Side-chain changes in a minibinder against a DUF4298 domain-containing protein

The starting design was a 78-residue minibinder that sat with its first and third helices against a mostly helical face of a DUF4298 domain-containing protein. All structures and binding outcomes here were computed, not measured.

Target sequence: MEKNTLPSLEEKYQHFSQIQAQFAETLENYQQNYQDFVQLRAFYGSDDWYESRQTPNDADAFSILSEDTLYNLFVEHSGLLEKMLDQSAKMYKSL

Starting binder: SGLEARRRALFEQLLPEGKALVAELAQEVKPSKADEWLGKLEATKDLDQFLDAFVPVMKEILRLDFEKRFGFRIERHQ

The predicted pose of the binder on its target:
């Protein structure tokens, strides 16, 4: 374990408090908009999604009608959830 | 010690909350696995054991839910 000096600890505080504040703000925005994710998840692969893809102008204009755009969002969501589970457990273990 | 008492109190708080969540999710995702998942949590004796059991159970639930929702996509990309 490295030696802890007051200048070193102060520098870690300044850096980490900024990271924590930015994470908290982004997480709040994520939480307040999470219903948009739920709606997009329900839309992908629905009858409405398949029907909408049959209109050529719309299929070209809206990326959410592509095969991969929403699917990739859901893959990223699952990866983020796994990271949040791991990090939450780490935080509890360090208490 | 105060630290050990605090960790014990947290385990006693989190175990029933984790079980309730797993029971709820199991009914939506895979009811047949509920007893297995809850049994893994029930077997734990402290905070570290609880977290070591809870995270993999939640990840399995997530994977099964993802497969249930998007199995049509997963099969096409295999």
């Amino acid at each position: 374990m490295e030696k802890n000096t007051l200048p070193s600890l102060e520098e870690k505080y300044q850096h980490f408090s900024q990271i924590q504040a930015q994470f908290a703000e982004t997480l709040e925005n994520y939480q307040q908009n999470y219903q948009d994710f739920v709606q997009l998840r329900a839309f992908y692969g629905s009858d409405d999604w398949y029907e909408s893809r049959q209109t050529p102008n719309d299929a070209d204009a809206f990326s959410i009608l592509s095969e991969d755009t929403l699917y990739n969002l859901f893959v990223e969501h699952s990866g983020l959830l796994e990271k949040m589970l791991d990090q939450s457990a780490k935080m509890y273990k360090s208490l | 010690s105060g630290l050990e008492a605090r960790r014990r109190a947290l385990f006693e708080q989190l175990l029933p909350e984790g079980k309730a969540l797993v029971a709820e999710l199991a009914q939506e995702v895979k009811p047949s696995k509920a007893d297995e998942w809850l049994g893994k949590l029930e077997a734990t004796k402290d905070l570290d054991q609880f977290l070591d059991a809870f995270v993999p159970v939640m990840k399995e639930i997530l994977r099964l839910d993802f497969e249930k929702r998007f199995g049509f996509r997963i099969e096409r990309h295999q």

The binder's first helix met target Y92 and K93. Its third helix ran from there past target L85 and S78 to an aromatic patch around Y44, Y71 and F74, bordered by acidic E67 and D68. Each round made two changes to the running best binder, initially this design.

Round 1 made L62→V and F70→K. The leucine had rested on target S78, L81 and E82, and the phenylalanine on R41, Y44 and F74. Predicted affinity was far lower. No reliable bound structure emerged, so contacts could not show which change mattered.

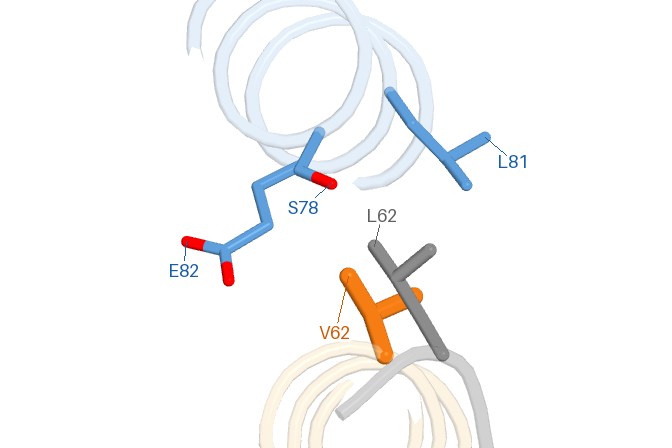
L62→V near target S78, L81 and E82, with the old side chain gray, the new one orange and target residues blue. These views use one predicted model apiece and draw its polar contacts as dashes; some don't hold up in repeat predictions, and the text doesn't count them.

Round 2 paired L3→Y, where leucine grazed target L95, with R76→N, where arginine formed a salt bridge to E67. Predicted binding was about the same, and neither was kept. Y3 lay against target L95 while N76 made no lasting contact, so a gain may have offset a loss.

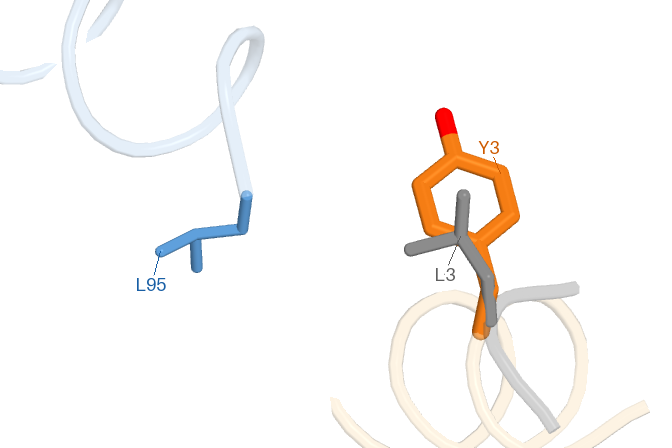
L3→Y beside target L95.

Round 3 tried V57→I, at a position without stable target contact, and R73→I. The arginine had hydrogen-bonded to target Y44 and the E67 backbone, paired with D68 and leaned on Y71. Predicted affinity barely moved, and the starting design stayed. I57 remained uninvolved and I73 touched target Y44 and Y71. Binder H77 reached D68 and Y71, perhaps compensating for the lost polar bonds.

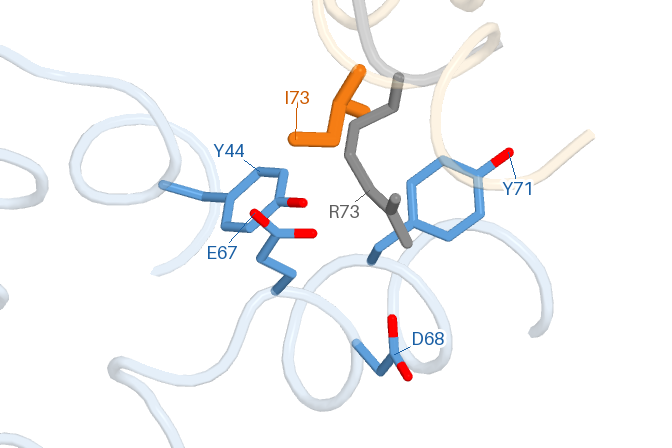
R73→I among target Y44, E67, D68 and Y71.

Round 4 combined F70→V, against target R41, Y44 and F74, with R76→I, at the E67 salt bridge. The pair was predicted to diminish binding greatly, and the binder could not be placed with confidence. Since R76 had been replaceable in round 2, losing the ring at 70 was the likelier cause.

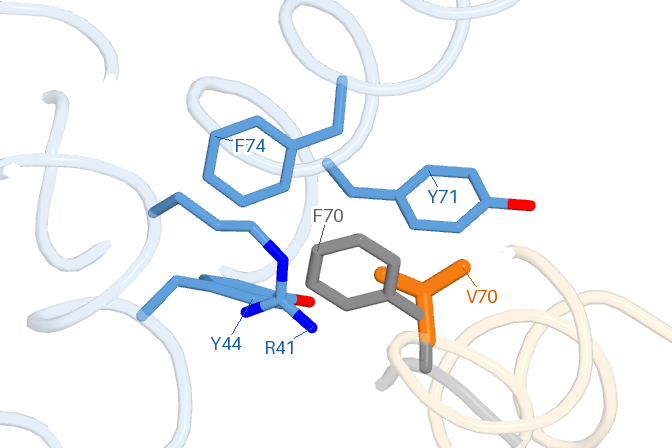
F70→V with target R41, Y44, Y71 and F74.

Round 5 made L3→I, where leucine brushed target L95, and F72→W, where the ring lay on Y44 and G45. Predicted affinity was higher, and this became the running best. I3 still only brushed L95, whereas W72 kept both contacts and added target W49. Tryptophan's broader ring probably supplied the gain, though it was not tested alone.

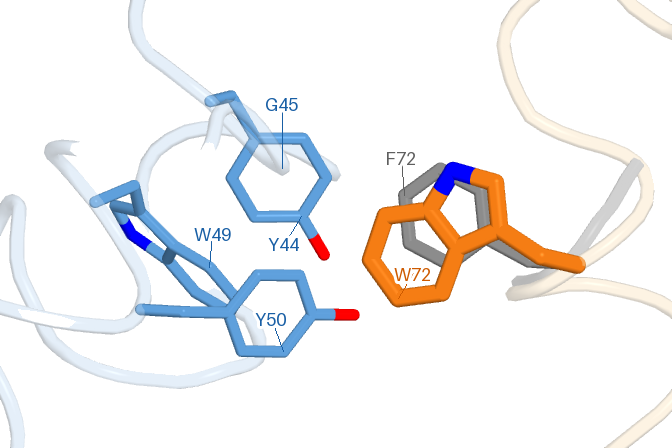
F72→W with target Y44, G45, W49 and Y50.

Round 6 tested L51→I, against target A89, Y92 and K93, with W72→S, against Y44, G45 and W49. Predicted affinity was much lower. I51 kept the same partners, but S72 held none, suggesting that serine was too small to cover the patch.

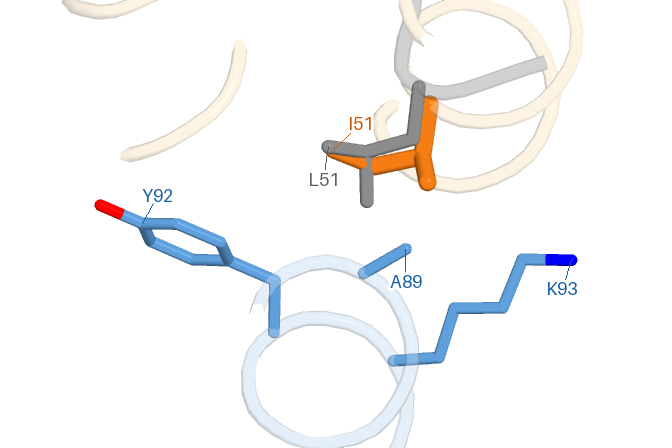
L51→I against target A89, Y92 and K93.

Round 7 made I3→L, at the light contact with target L95, and R7→I, where arginine hydrogen-bonded to the K93 backbone. Together they were predicted to diminish binding sharply. Neither new residue engaged the target steadily. Isoleucine's side chain cannot donate a hydrogen bond, which plausibly explained the loss.

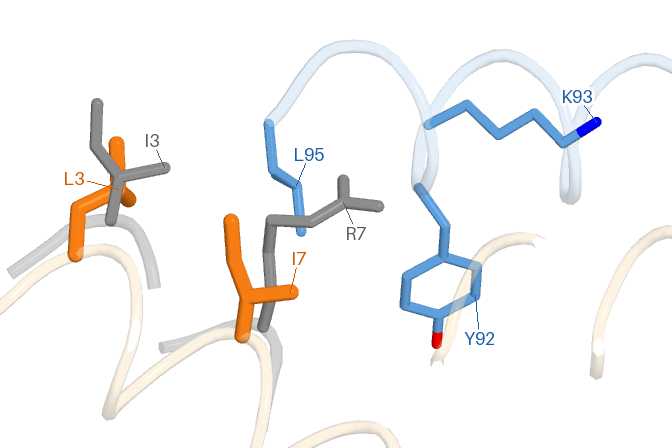
R7→I and I3→L near target Y92, K93 and L95.

Round 8 introduced W72→E and R73→K. The tryptophan had covered target Y44, G45 and W49, while the arginine engaged Y44, D68 and Y71. Predicted affinity came out far lower. K73 formed salt bridges with target E67 and D68 and still touched Y71, but E72 found no stable partner. The extra charge pairing apparently could not replace the ring and the hydrogen bond to Y44.

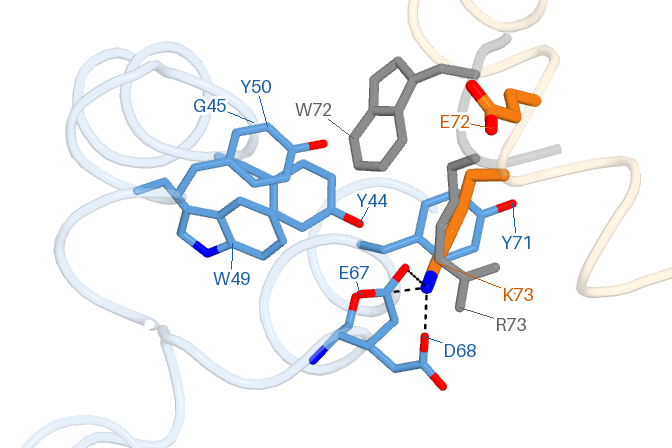
R73→K and W72→E with target Y44, W49, E67, D68 and Y71.

Round 9 joined D48→P, where aspartate skimmed target K93, to F66→I, where the ring met Y71, F74 and V75. This was predicted to diminish binding. P48 still skimmed K93, I66 touched target S78 instead, and binder R7 gained a hydrogen bond to the L95 backbone. Either proline strained the helix, one might infer, or isoleucine gave up packing with no polar bond in return.

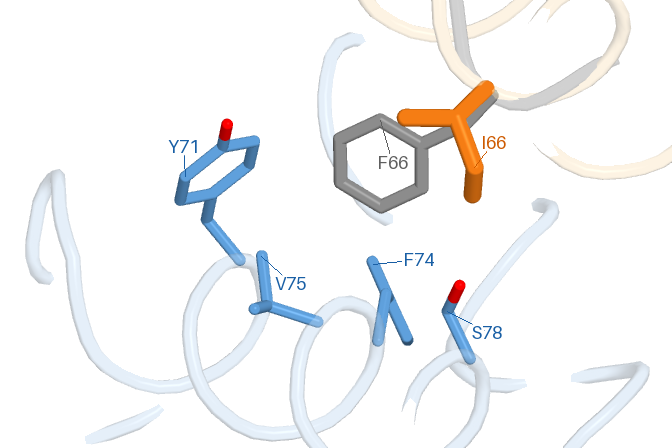
F66→I near target Y71, F74, V75 and S78.

Round 10 made R6→M, which had no steady target partner, and R73→L, at the contacts with Y44, D68 and Y71. Predicted affinity was far lower, with no trustworthy model of the complex. Lost polar bonds may have contributed, but isoleucine had been tolerated at 73, so the size of the drop went unexplained.

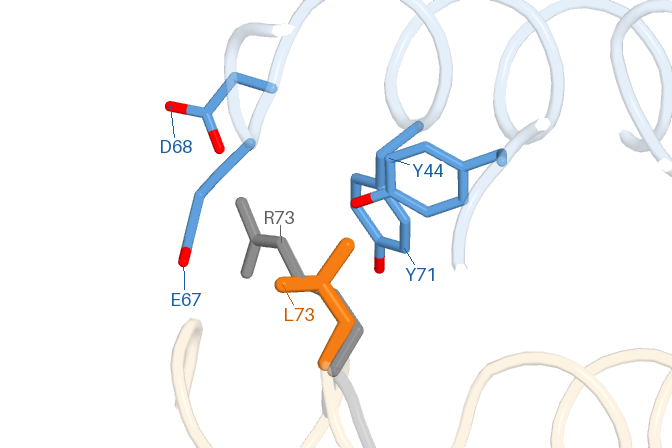
R73→L among target Y44, E67, D68 and Y71.

Round 11 tried F70→Y, by then against target Y44, Y71 and F74, and W72→L, against Y44, G45 and W49. The result was lower predicted affinity. Y70 preserved its contacts and binder R63 gained a salt bridge to target E82, but L72 lost hold of the patch. Hydrophobicity alone seemed insufficient at 72.

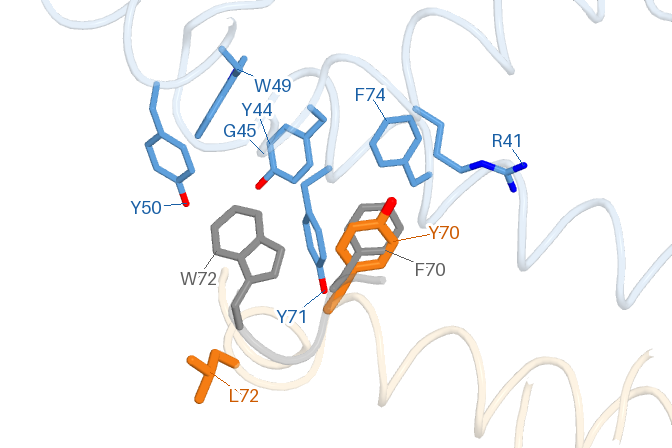
F70→Y and W72→L with target Y44, G45, W49, Y71 and F74.

Round 12 paired R6→L, outside the stable contacts, with R69→E, where arginine pressed against the like-charged target R41. Predicted binding was essentially unchanged, and neither was carried forward. L6 stayed uninvolved and E69 scarcely reached R41, while binder V55 met target L85 and R63 paired with E82. Relief from repulsion may have been cancelled by lost packing.

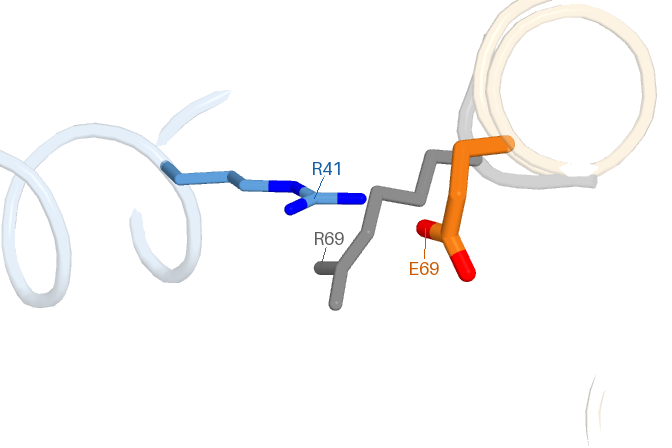
R69→E beside target R41.

Round 13 made L51→V, against target A89, Y92 and K93, and R76→Y, where arginine now only grazed E67. Predicted affinity held roughly level, leaving the running best in place. V51 lost Y92, Y76 had no lasting partner, and binder R7 gained a hydrogen bond to the target L95 backbone. Position 51 appeared to tolerate a smaller aliphatic group.

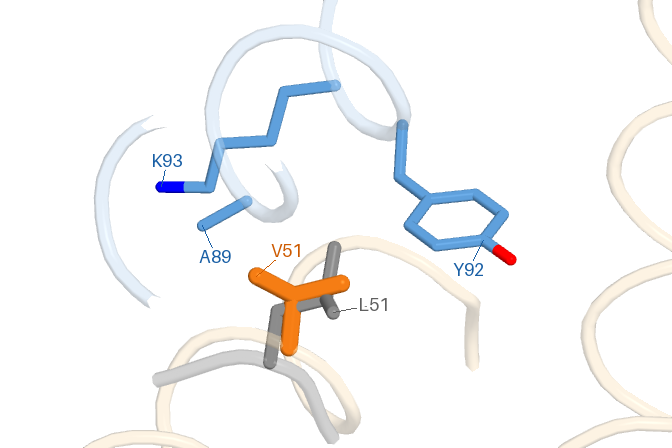
L51→V with target A89, Y92 and K93.

Round 14 combined L10→Y, on target Y92, with W72→Y, on Y44, G45 and W49. The changes were predicted to diminish binding. Y10 kept Y92 and added L95, but Y72 merely brushed Y44. Even another aromatic residue seemed unable to match tryptophan's reach.

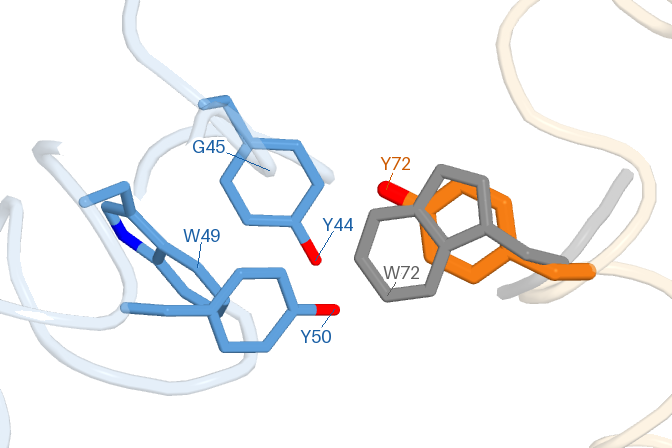
W72→Y with target Y44, G45, W49 and Y50.

Round 15 tested L14→F, on target Y92, and F66→D, on Y71, F74 and V75. The pair was predicted to boost binding and entered the running best. F14 stayed on Y92 and D66 hydrogen-bonded to target S78, although binder M58 slipped off L85. Ring-to-ring packing, the new hydrogen bond or both could have outweighed the lost contacts.

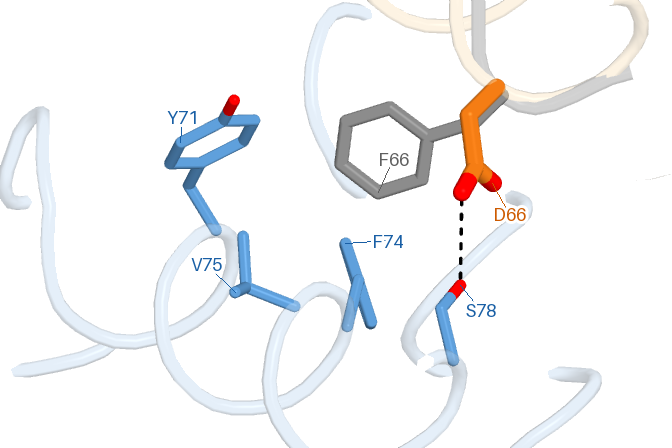
F66→D near target Y71, F74, V75 and S78.

Round 16 made L47→A, where leucine lightly touched target Y92, and R73→K, at the contacts with Y44, E67, D68 and Y71. Predicted affinity was lower. K73 engaged both acids and Y71 but not Y44. Binder A47 and L10 lost touch with Y92, while M58 regained L85. Thinner contact with either Y44 or Y92 may have been responsible.

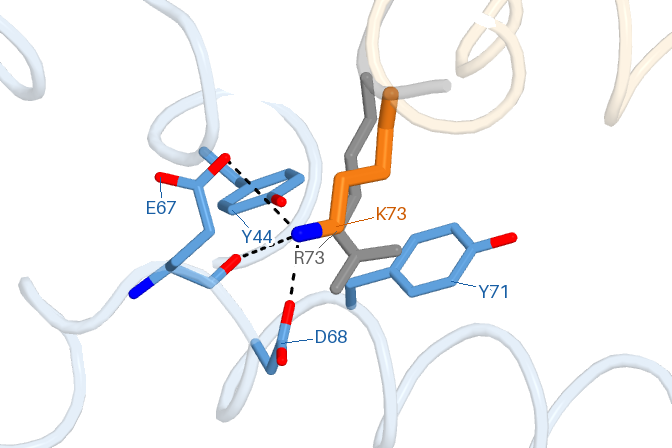
R73→K among target Y44, E67, D68 and Y71.

Round 17 brought together F14→G, on target Y92, and R73→E, again at Y44, E67, D68 and Y71. These were predicted to diminish binding. G14 lost its contact, and E73 kept Y44 and Y71 but set a negative charge beside both acids. Binder R76 and H77 picked up E67 and D68 respectively, apparently too little to offset the repulsion or the missing ring.

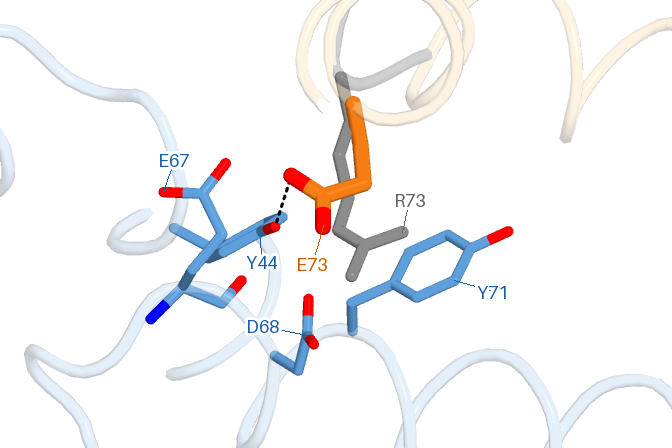
R73→E among target Y44, E67, D68 and Y71.

Round 18 made R7→K, at the hydrogen bond to the target K93 backbone, and L62→N, against S78, L81 and E82. Predicted affinity was higher, and both were kept. K7 preserved the bond, N62 hydrogen-bonded to S78 while still touching L81, and binder D48 settled against K93. An amide plausibly suited this partly polar spot, though neither change was isolated.

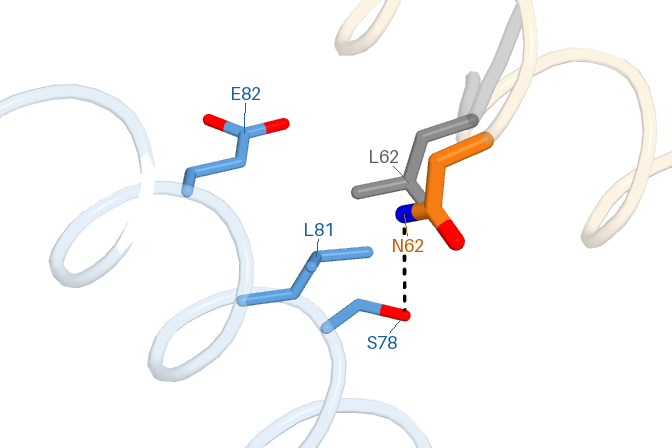
L62→N near target S78, L81 and E82.

That design was the best overall, carrying L3→I, R7→K, L14→F, L62→N, F66→D and F72→W. Its predicted affinity was far higher than the starting design's, and its interface was modelled with confidence.

Final binder: SGIEARKRALFEQFLPEGKALVAELAQEVKPSKADEWLGKLEATKDLDQFLDAFVPVMKEINRLDDEKRFGWRIERHQ

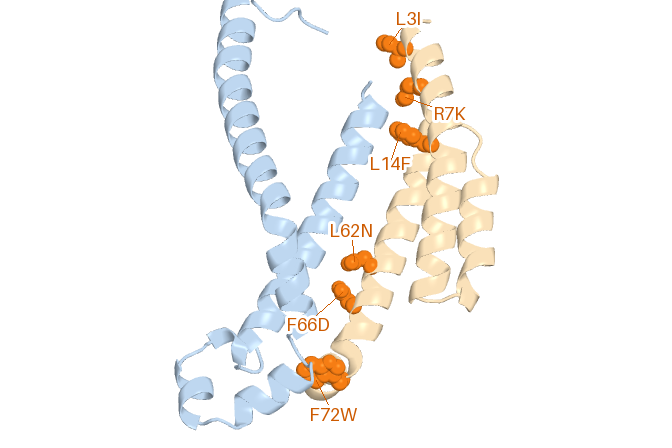
The final complex, with the target pale blue, the binder pale orange and side chains that differ from the start as orange spheres.

Against this target, the predictions favored tryptophan at binder position 72, spanning target Y44, G45 and W49, and an aromatic ring at 70 against Y44, Y71 and F74. Arginine at 73 served both the tyrosines and the acidic edge, although isoleucine was tolerated once. In the middle, the favored design offered target S78 short polar side chains from 62 and 66, with binder V55 and M58 on target L85 and binder K59 and R63 pairing with D86 and E82. At the other end, it placed a hydrogen-bond donor at 7 and an acid at 52 by target K93, hydrophobic residues at 10 and 14 on Y92, and an aliphatic residue at 51 on A89.

The predictions disfavored designs with a smaller residue at 72, no ring at 70, no donor at 7, glycine at 14, or leucine, lysine or glutamate at 73. Because the changes came in pairs, each of these single-position preferences remained an inference.